User: The target is a CENP-V/GFA domain-containing protein from Alphaproteobacteria: MNRKYKGQCHCNTIRFDFFCDESVVLLECNCSICLPYRYLHLIVENEKFNLKCNANKLISYKFKTKVADHLFCMNCGIKSFYKPASHPNSVSINYYSIIKPPKIKKILLFDGKNWEQAVKDLEKSN
The starting minibinder is: GERARLERLARRAGRLSERKHRRGALSEERALVVFMMLNRALSEARTPERARRIVRIIERVLRRLEQ

The two are predicted to dock like this:
């Protein structure tokens, strides 16, 4: 069942809403940009995501190869969502920034330090 | 160059993964794994040599998704 959810940074300068299932699968990665924040990825398509504040309140940081756009609140510094490089029609939302969030069906633990193993696993699975 | 080719292939794989998930041909869990592996691949392609190697890896992902 798709429901509307709202999210924000700490200081409420960055505000957004989106639609997703009432029960969601999330992903946590141990890579250097995700781990310090314990960022918990909820992926939604752009059509289901609406920024409800002026975009100029976001500070952009493009990490390493400068293809992913990490977006932080200019006031409190919280990254509540970002634009993934490989999925330009999607947004990653930090689950912990969601007000009255959806239920967690499962959290996938992704070994981002050894990401190539996931490719091998994908090839073996049916 | 190699970087631009990698980015195009990764975006193509991302779009295919999203499409297959919407159509019920790829589970939510597998779509998330594809999402993260592609993002990691892009961030790791810091030199032309690494980009060339990672292109071959992304081509493998594309072939699997086409099945």
């Amino acid at each position: 069942m798709n429901r509307k959810y709202k999210g924000q940074c700490h200081c409420n300068t960055i505000r957004f809403d989106f639609f997703c299932d009432e029960s969601v699968v999330l992903l946590e990665c141990n890579c250097s940009i995700c781990l310090p924040y314990r960022y918990l990825h909820l992926i939604v398509e752009n059509e289901k995501f609406n920024l409800k504040c002026n975009a100029n309140k976001l500070i952009s940081y493009k990490f390493k190869t400068k293809v992913a756009d990490h977006l932080f609140c200019m006031n409190c510094g919280i990254k509540s969502f970002y634009k993934p490089a490989s999925h330009p029609n999607s947004v990653s939302i930090n689950y912990y920034s969601i007000i009255k969030p959806p239920k967690i069906k499962k959290i996938l633990l992704f070994d981002g330090k050894n990401w190539e193993q996931a490719v091998k696993d994908l090839e073996k699975s049916n | 160059g190699e970087r631009a080719r990698l980015e195009r292939l990764a975006r193509r794989a991302g779009r295919l993964s999203e499409r297959k998930h919407r159509r019920g041909a790829l589970s939510e869990e597998r779509a998330l794994v594809v999402f993260m592996m592609l993002n990691r691949a892009l961030s790791e392609a810091r030199t032309p040599e690494r980009a060339r190697r990672i292109v071959r890896i992304i081509e493998r992902v594309l072939r699997r998704l086409e099945q």
Where do they meet?

Reply: The binder's second helix lies across the target's strand residues V25, L27, I43 and F110 and its P84–H87 loop. The first helix also reaches that loop, while the third meets the target helix spanning W115 to E123. All structures and binding effects here are model predictions, not experimental findings. Each mutant is compared with the reference, the best design so far.

User: Binder R30 hydrogen-bonds to the target's S125 and N126, and R60 forms a salt bridge with its E123. What do R30Q and R60E do?

Reply: Predicted binding is much weaker. Q30 only grazes the target, and E60 has no steady contact. Lost polar bonds and a like charge near E123 could both contribute.

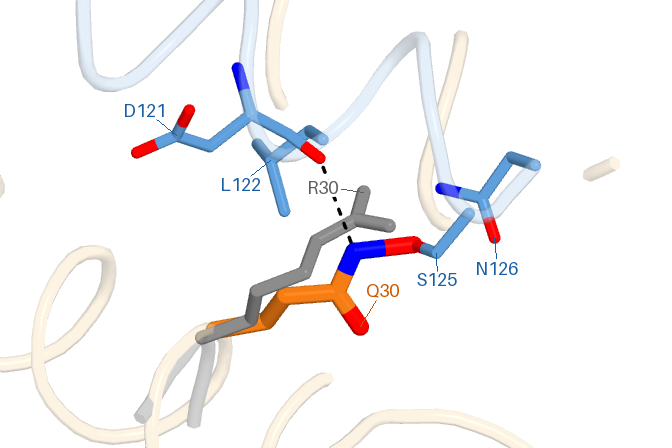
R30Q beside target D121, L122, S125 and N126, with the old side chain gray, the new one orange and target residues blue. These views use one predicted model apiece and draw its polar contacts as dashes; the text goes by what most predictions agree on, which may be fewer bonds.

User: What about S43A, where the serine brushes the target's K64 and T65?

Reply: Predicted binding is essentially unchanged. Alanine brushes the same pair, so the hydroxyl seems dispensable.

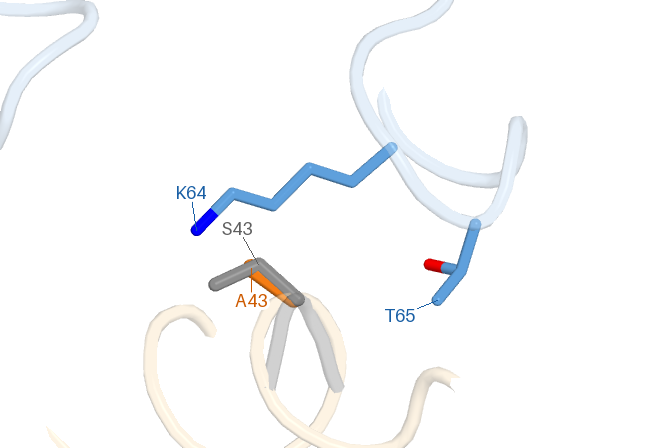
S43A with target K64 and T65.

User: Loop residue A45 only skims the target's T65. And A45K?

Reply: It performs about the same in silico. The lysine rests against target K64, but binder E44 loses its salt bridge there, possibly cancelling any gain.

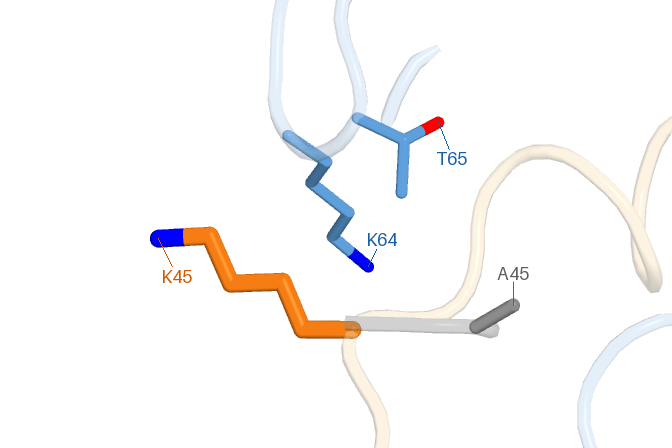
A45K with target K64 and T65.

User: In the first helix, R3 touches target T65 and E7 touches V67. How do R3Q and E7D fare?

Reply: The mutant underperforms in silico. Q3 hydrogen-bonds to T65's backbone, but the shorter D7 hardly reaches V67, and binder R22 loses its salt bridge to target E45. Those losses may outweigh the new bond.

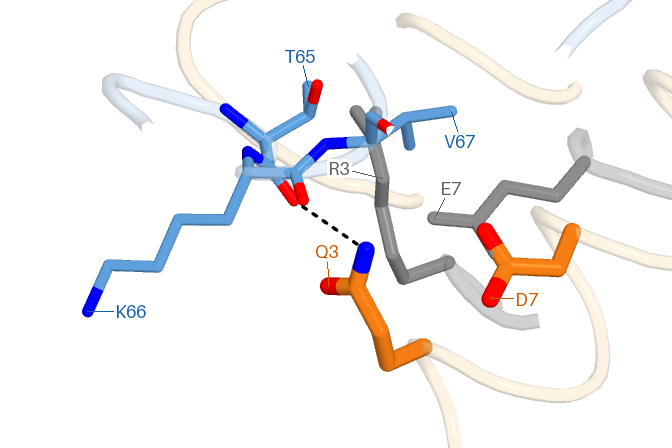
R3Q and E7D with target T65, K66 and V67, the old binder overlaid on the new pose.

User: L32 sits against the target's V25, I43 and L108, and R46 against its T65, near K64. What follows from L32V with R46M?

Reply: Weaker predicted binding. V32 touches L27 and L108 but loses V25 and I43, while M46 makes no lasting contact. Valine may be too short for this hydrophobic patch, though either mutation could be responsible.

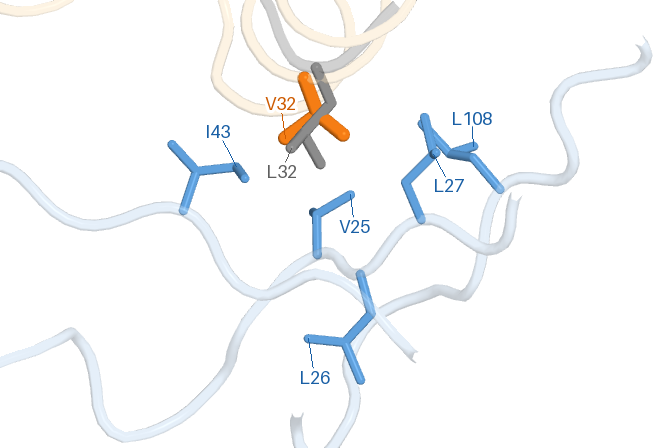
L32V with target V25, L26, L27, I43 and L108.

User: Suppose L32F is paired with E44K, where E44 bridges to target K64 and touches W115?

Reply: That mutant underperforms badly in silico. F32 keeps leucine's partners, and K44 still touches W115, but the salt bridge is gone. Placing lysine near lysine is a plausible cause, although the bulkier ring may also matter.

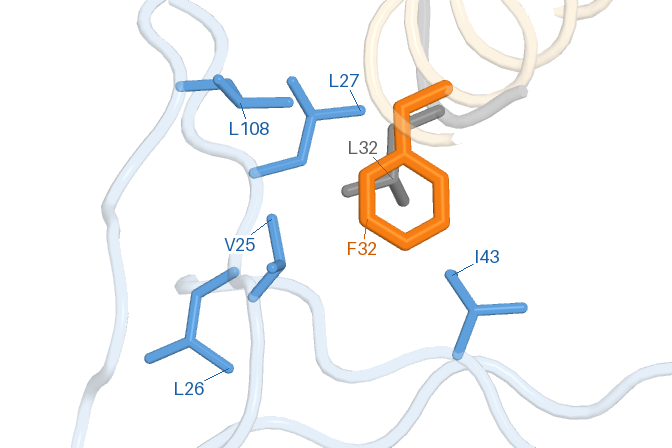
L32F with target V25, L26, L27, I43 and L108.

User: What happens with R3K alone, at the contact with target T65?

Reply: Predicted binding holds level. Lysine keeps that contact and hydrogen-bonds to T65's backbone, suggesting arginine is not specifically needed.

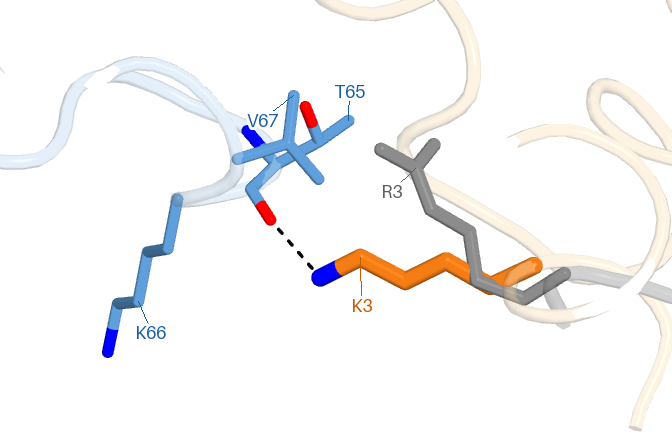
R3K with target T65, K66 and V67.

User: L42 leans on the target's A85 and S86, and its backbone bonds to T65. How does L42A do alongside R60W, at the bridge to target E123?

Reply: Predicted binding is weaker. A42 keeps the backbone bond but loses the packing, and W60 scarcely meets E123. Both mutants that remove R60 fare worse, hinting that its charge matters, but neither isolates it.

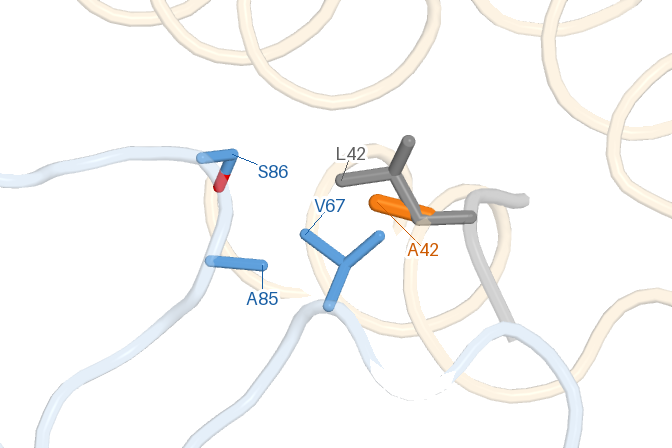
L42A with target V67, A85 and S86.

User: M37 nestles against A118, V119 and L122 on the target helix. What does M37Q do?

Reply: It underperforms in silico. Glutamine touches F110, V119 and L122 and hydrogen-bonds to A118's backbone. One bond probably cannot repay the cost of burying a polar amide among hydrophobic side chains.

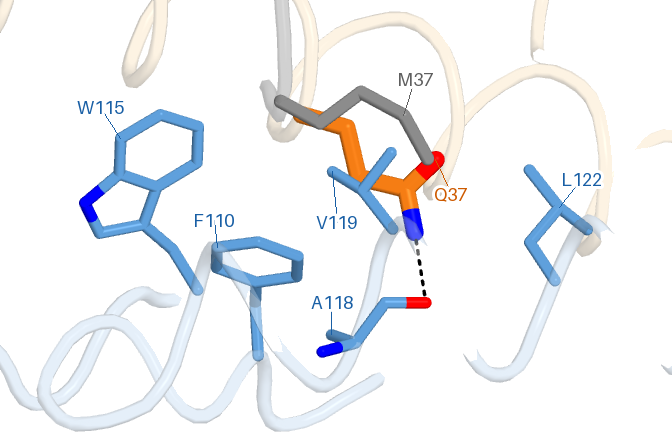
M37Q with target F110, W115, A118, V119 and L122.

User: E29 bridges to target K106 and touches L108. R40 lies against target C31, G112 and W115, bonding to G112's backbone. What about E29D with R40Q?

Reply: The pair gives weaker predicted binding. D29 keeps its contacts, and Q40 retains G112 and W115 but loses C31. Arginine's reach may be useful despite the target's nearby K64, though the mutations cannot be separated.

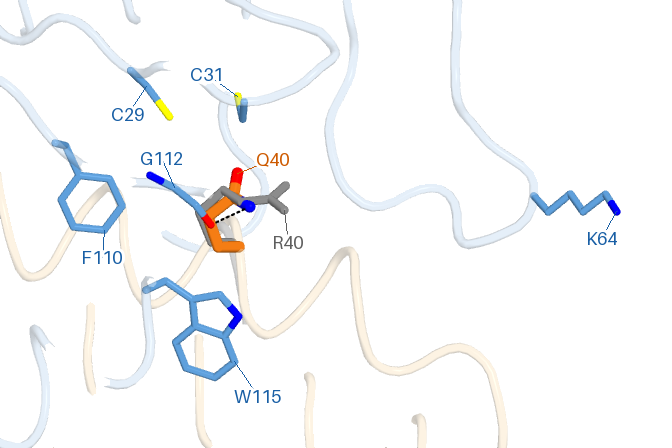
R40Q with target C29, C31, K64, F110, G112 and W115.

User: M36 fits among the target's L27, C29, H41 and F110. How does M36Y compare?

Reply: It underperforms the reference in silico. Tyrosine gains W115 and hydrogen bonds to the backbone of D111 and G112, but loses H41. Flexible methionine probably suits this pocket better than a rigid ring.

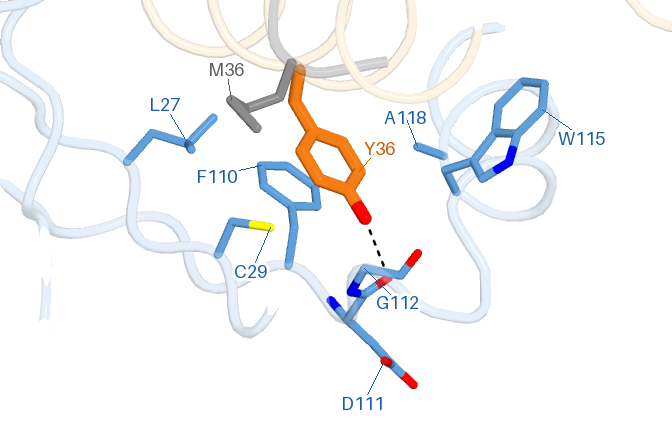
M36Y with target L27, C29, F110, D111, G112, W115 and A118.

User: Back at M37, against target A118, V119 and L122, what does M37I give?

Reply: Predicted binding is stronger, and this becomes the reference. Isoleucine keeps A118 and V119 and adds F110 and W115, while binder V34 takes up L122. Unlike glutamine, it is wholly nonpolar, and its branched shape seems to fit these aromatic neighbors better than methionine does.

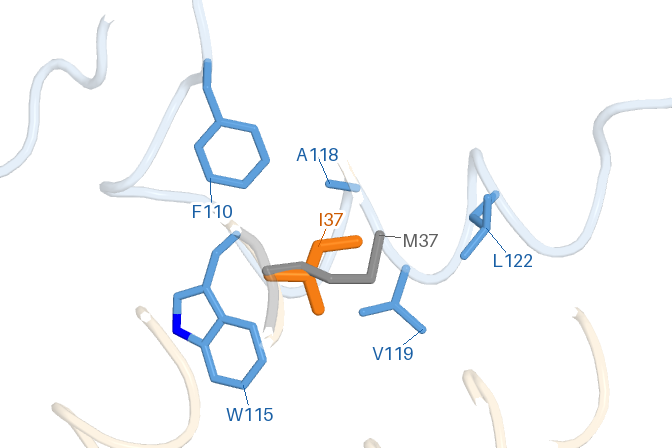
M37I with target F110, W115, A118, V119 and L122.

User: E28 touches target V25, and N39 hydrogen-bonds to target S86. What about E28I and N39E?

Reply: This mutant outperforms the reference in silico and replaces it, carrying M37I along. I28 gives V25 a hydrophobic partner. E39 keeps the S86 bond, touches P84 and adds bonds to the backbone of A85 and S86. Backbone NH groups suit a carboxylate, but either mutation could supply the gain.

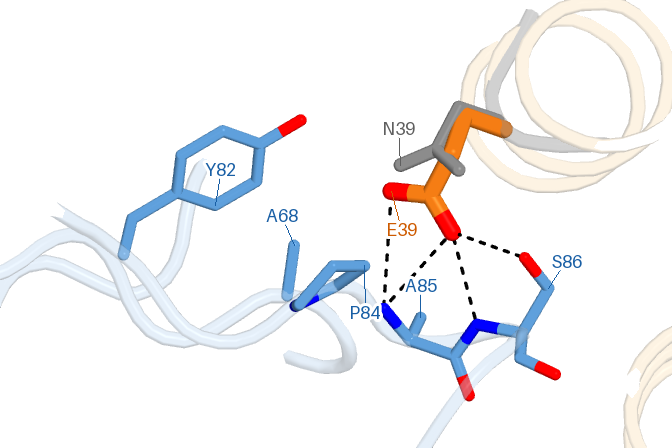
N39E with target A68, Y82, P84, A85 and S86.

User: E7 contacts target V67, while E18 touches target H87 and bonds to S90. How do E7L and E18Q fare?

Reply: Together they give stronger predicted binding, and both join the reference. L7 only brushes V67 and A85, and Q18 keeps glutamate's contacts, so their own contacts explain little. Binder R11 gains a bond to target A85's backbone, which may help.

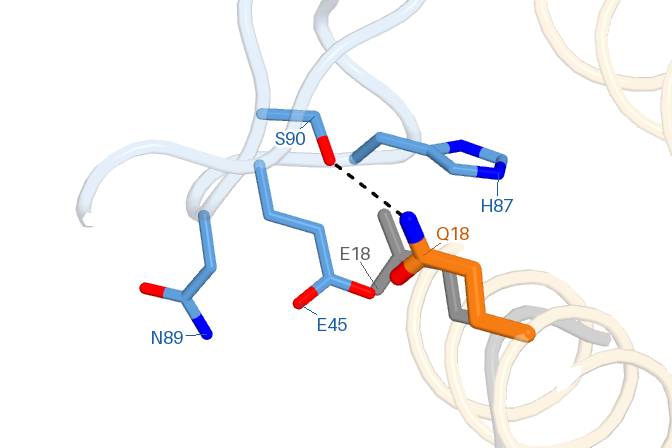
E18Q with target E45, H87, N89 and S90.

User: G14 grazes the target's S86 and H87, and R53 bridges to its E116. What do G14E and R53Q do?

Reply: Predicted binding is far weaker. E14 presses on H87, binder Q18 and R11 lose contacts with that loop, and Q53 leaves E116 without the bridge. Crowding, the lost charge pair or both could be responsible.

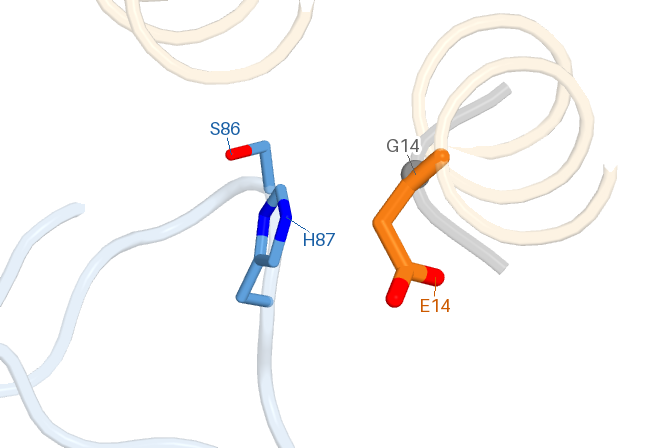
G14E with target S86 and H87.

User: And G14S, beside that same loop, with V33F, where valine now lightly touches target L27 and F110?

Reply: In silico, it underperforms by a wide margin. S14 touches H87 and bonds to S86's backbone, and F33 meets L108 and F110, but binder L42 loses its bond to target T65. The larger side chains may disturb the fit. Both mutants replacing G14 fare poorly, though each carries another mutation.

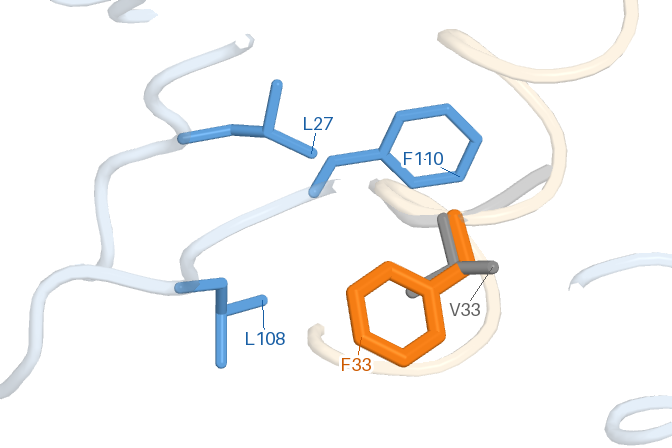
V33F with target L27, L108 and F110.

User: R22 bridges to target E45, and V61 rests on target V119. What about R22K with V61L?

Reply: There is no real change in predicted binding, so the reference stays. K22 preserves the bridge, suggesting either positive residue serves. L61 makes only glancing contact with V119, L122 and E123.

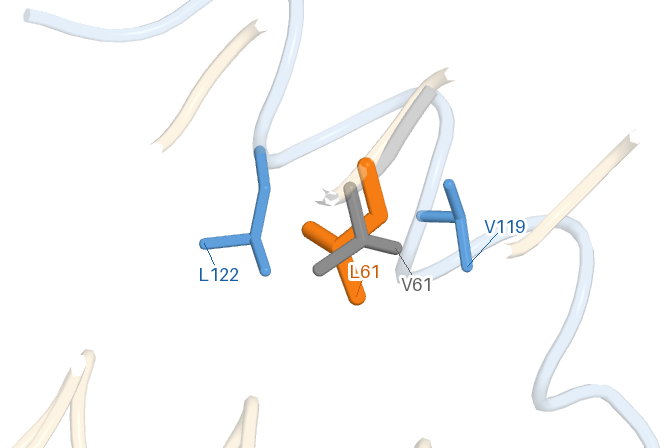
V61L with target V119 and L122.

User: Which design is best overall?

Reply: The one carrying E7L, E18Q, E28I, M37I and N39E. It far outperforms the start in silico, with a confidently predicted interface: GERARLLRLARRAGRLSQRKHRRGALSIERALVVFMILERALSEARTPERARRIVRIIERVLRRLEQ

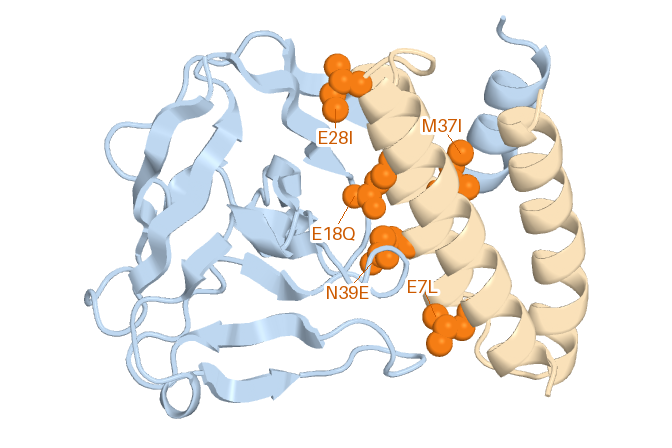
The final complex, target pale blue and binder pale orange, with side chains that differ from the start as orange spheres.

User: What does this target want from a binder?

Reply: The predictions favor a hydrophobic second-helix face: L32 against the target's V25, L27 and L108, flexible M36 in the pocket by C29 and H41, and I37 against F110 and W115. Binder F35, never mutated, also packs into this interface. Tyrosine at 36 and glutamine at 37 are disfavored despite their added hydrogen bonds.

The remaining preferences rest on paired mutations and are less certain. They include I28 on target V25, E39 and L42 on the target's P84–S86 stretch, R40 reaching its C31, and L7 with Q18 in the first helix. At the rim, the predictions favor binder R30 bonding to target S125, E44 opposite K64, and R53 and R60 opposite E116 and E123. They lean against reversing those charges, resizing binder L32, or adding bulk at G14 and V33.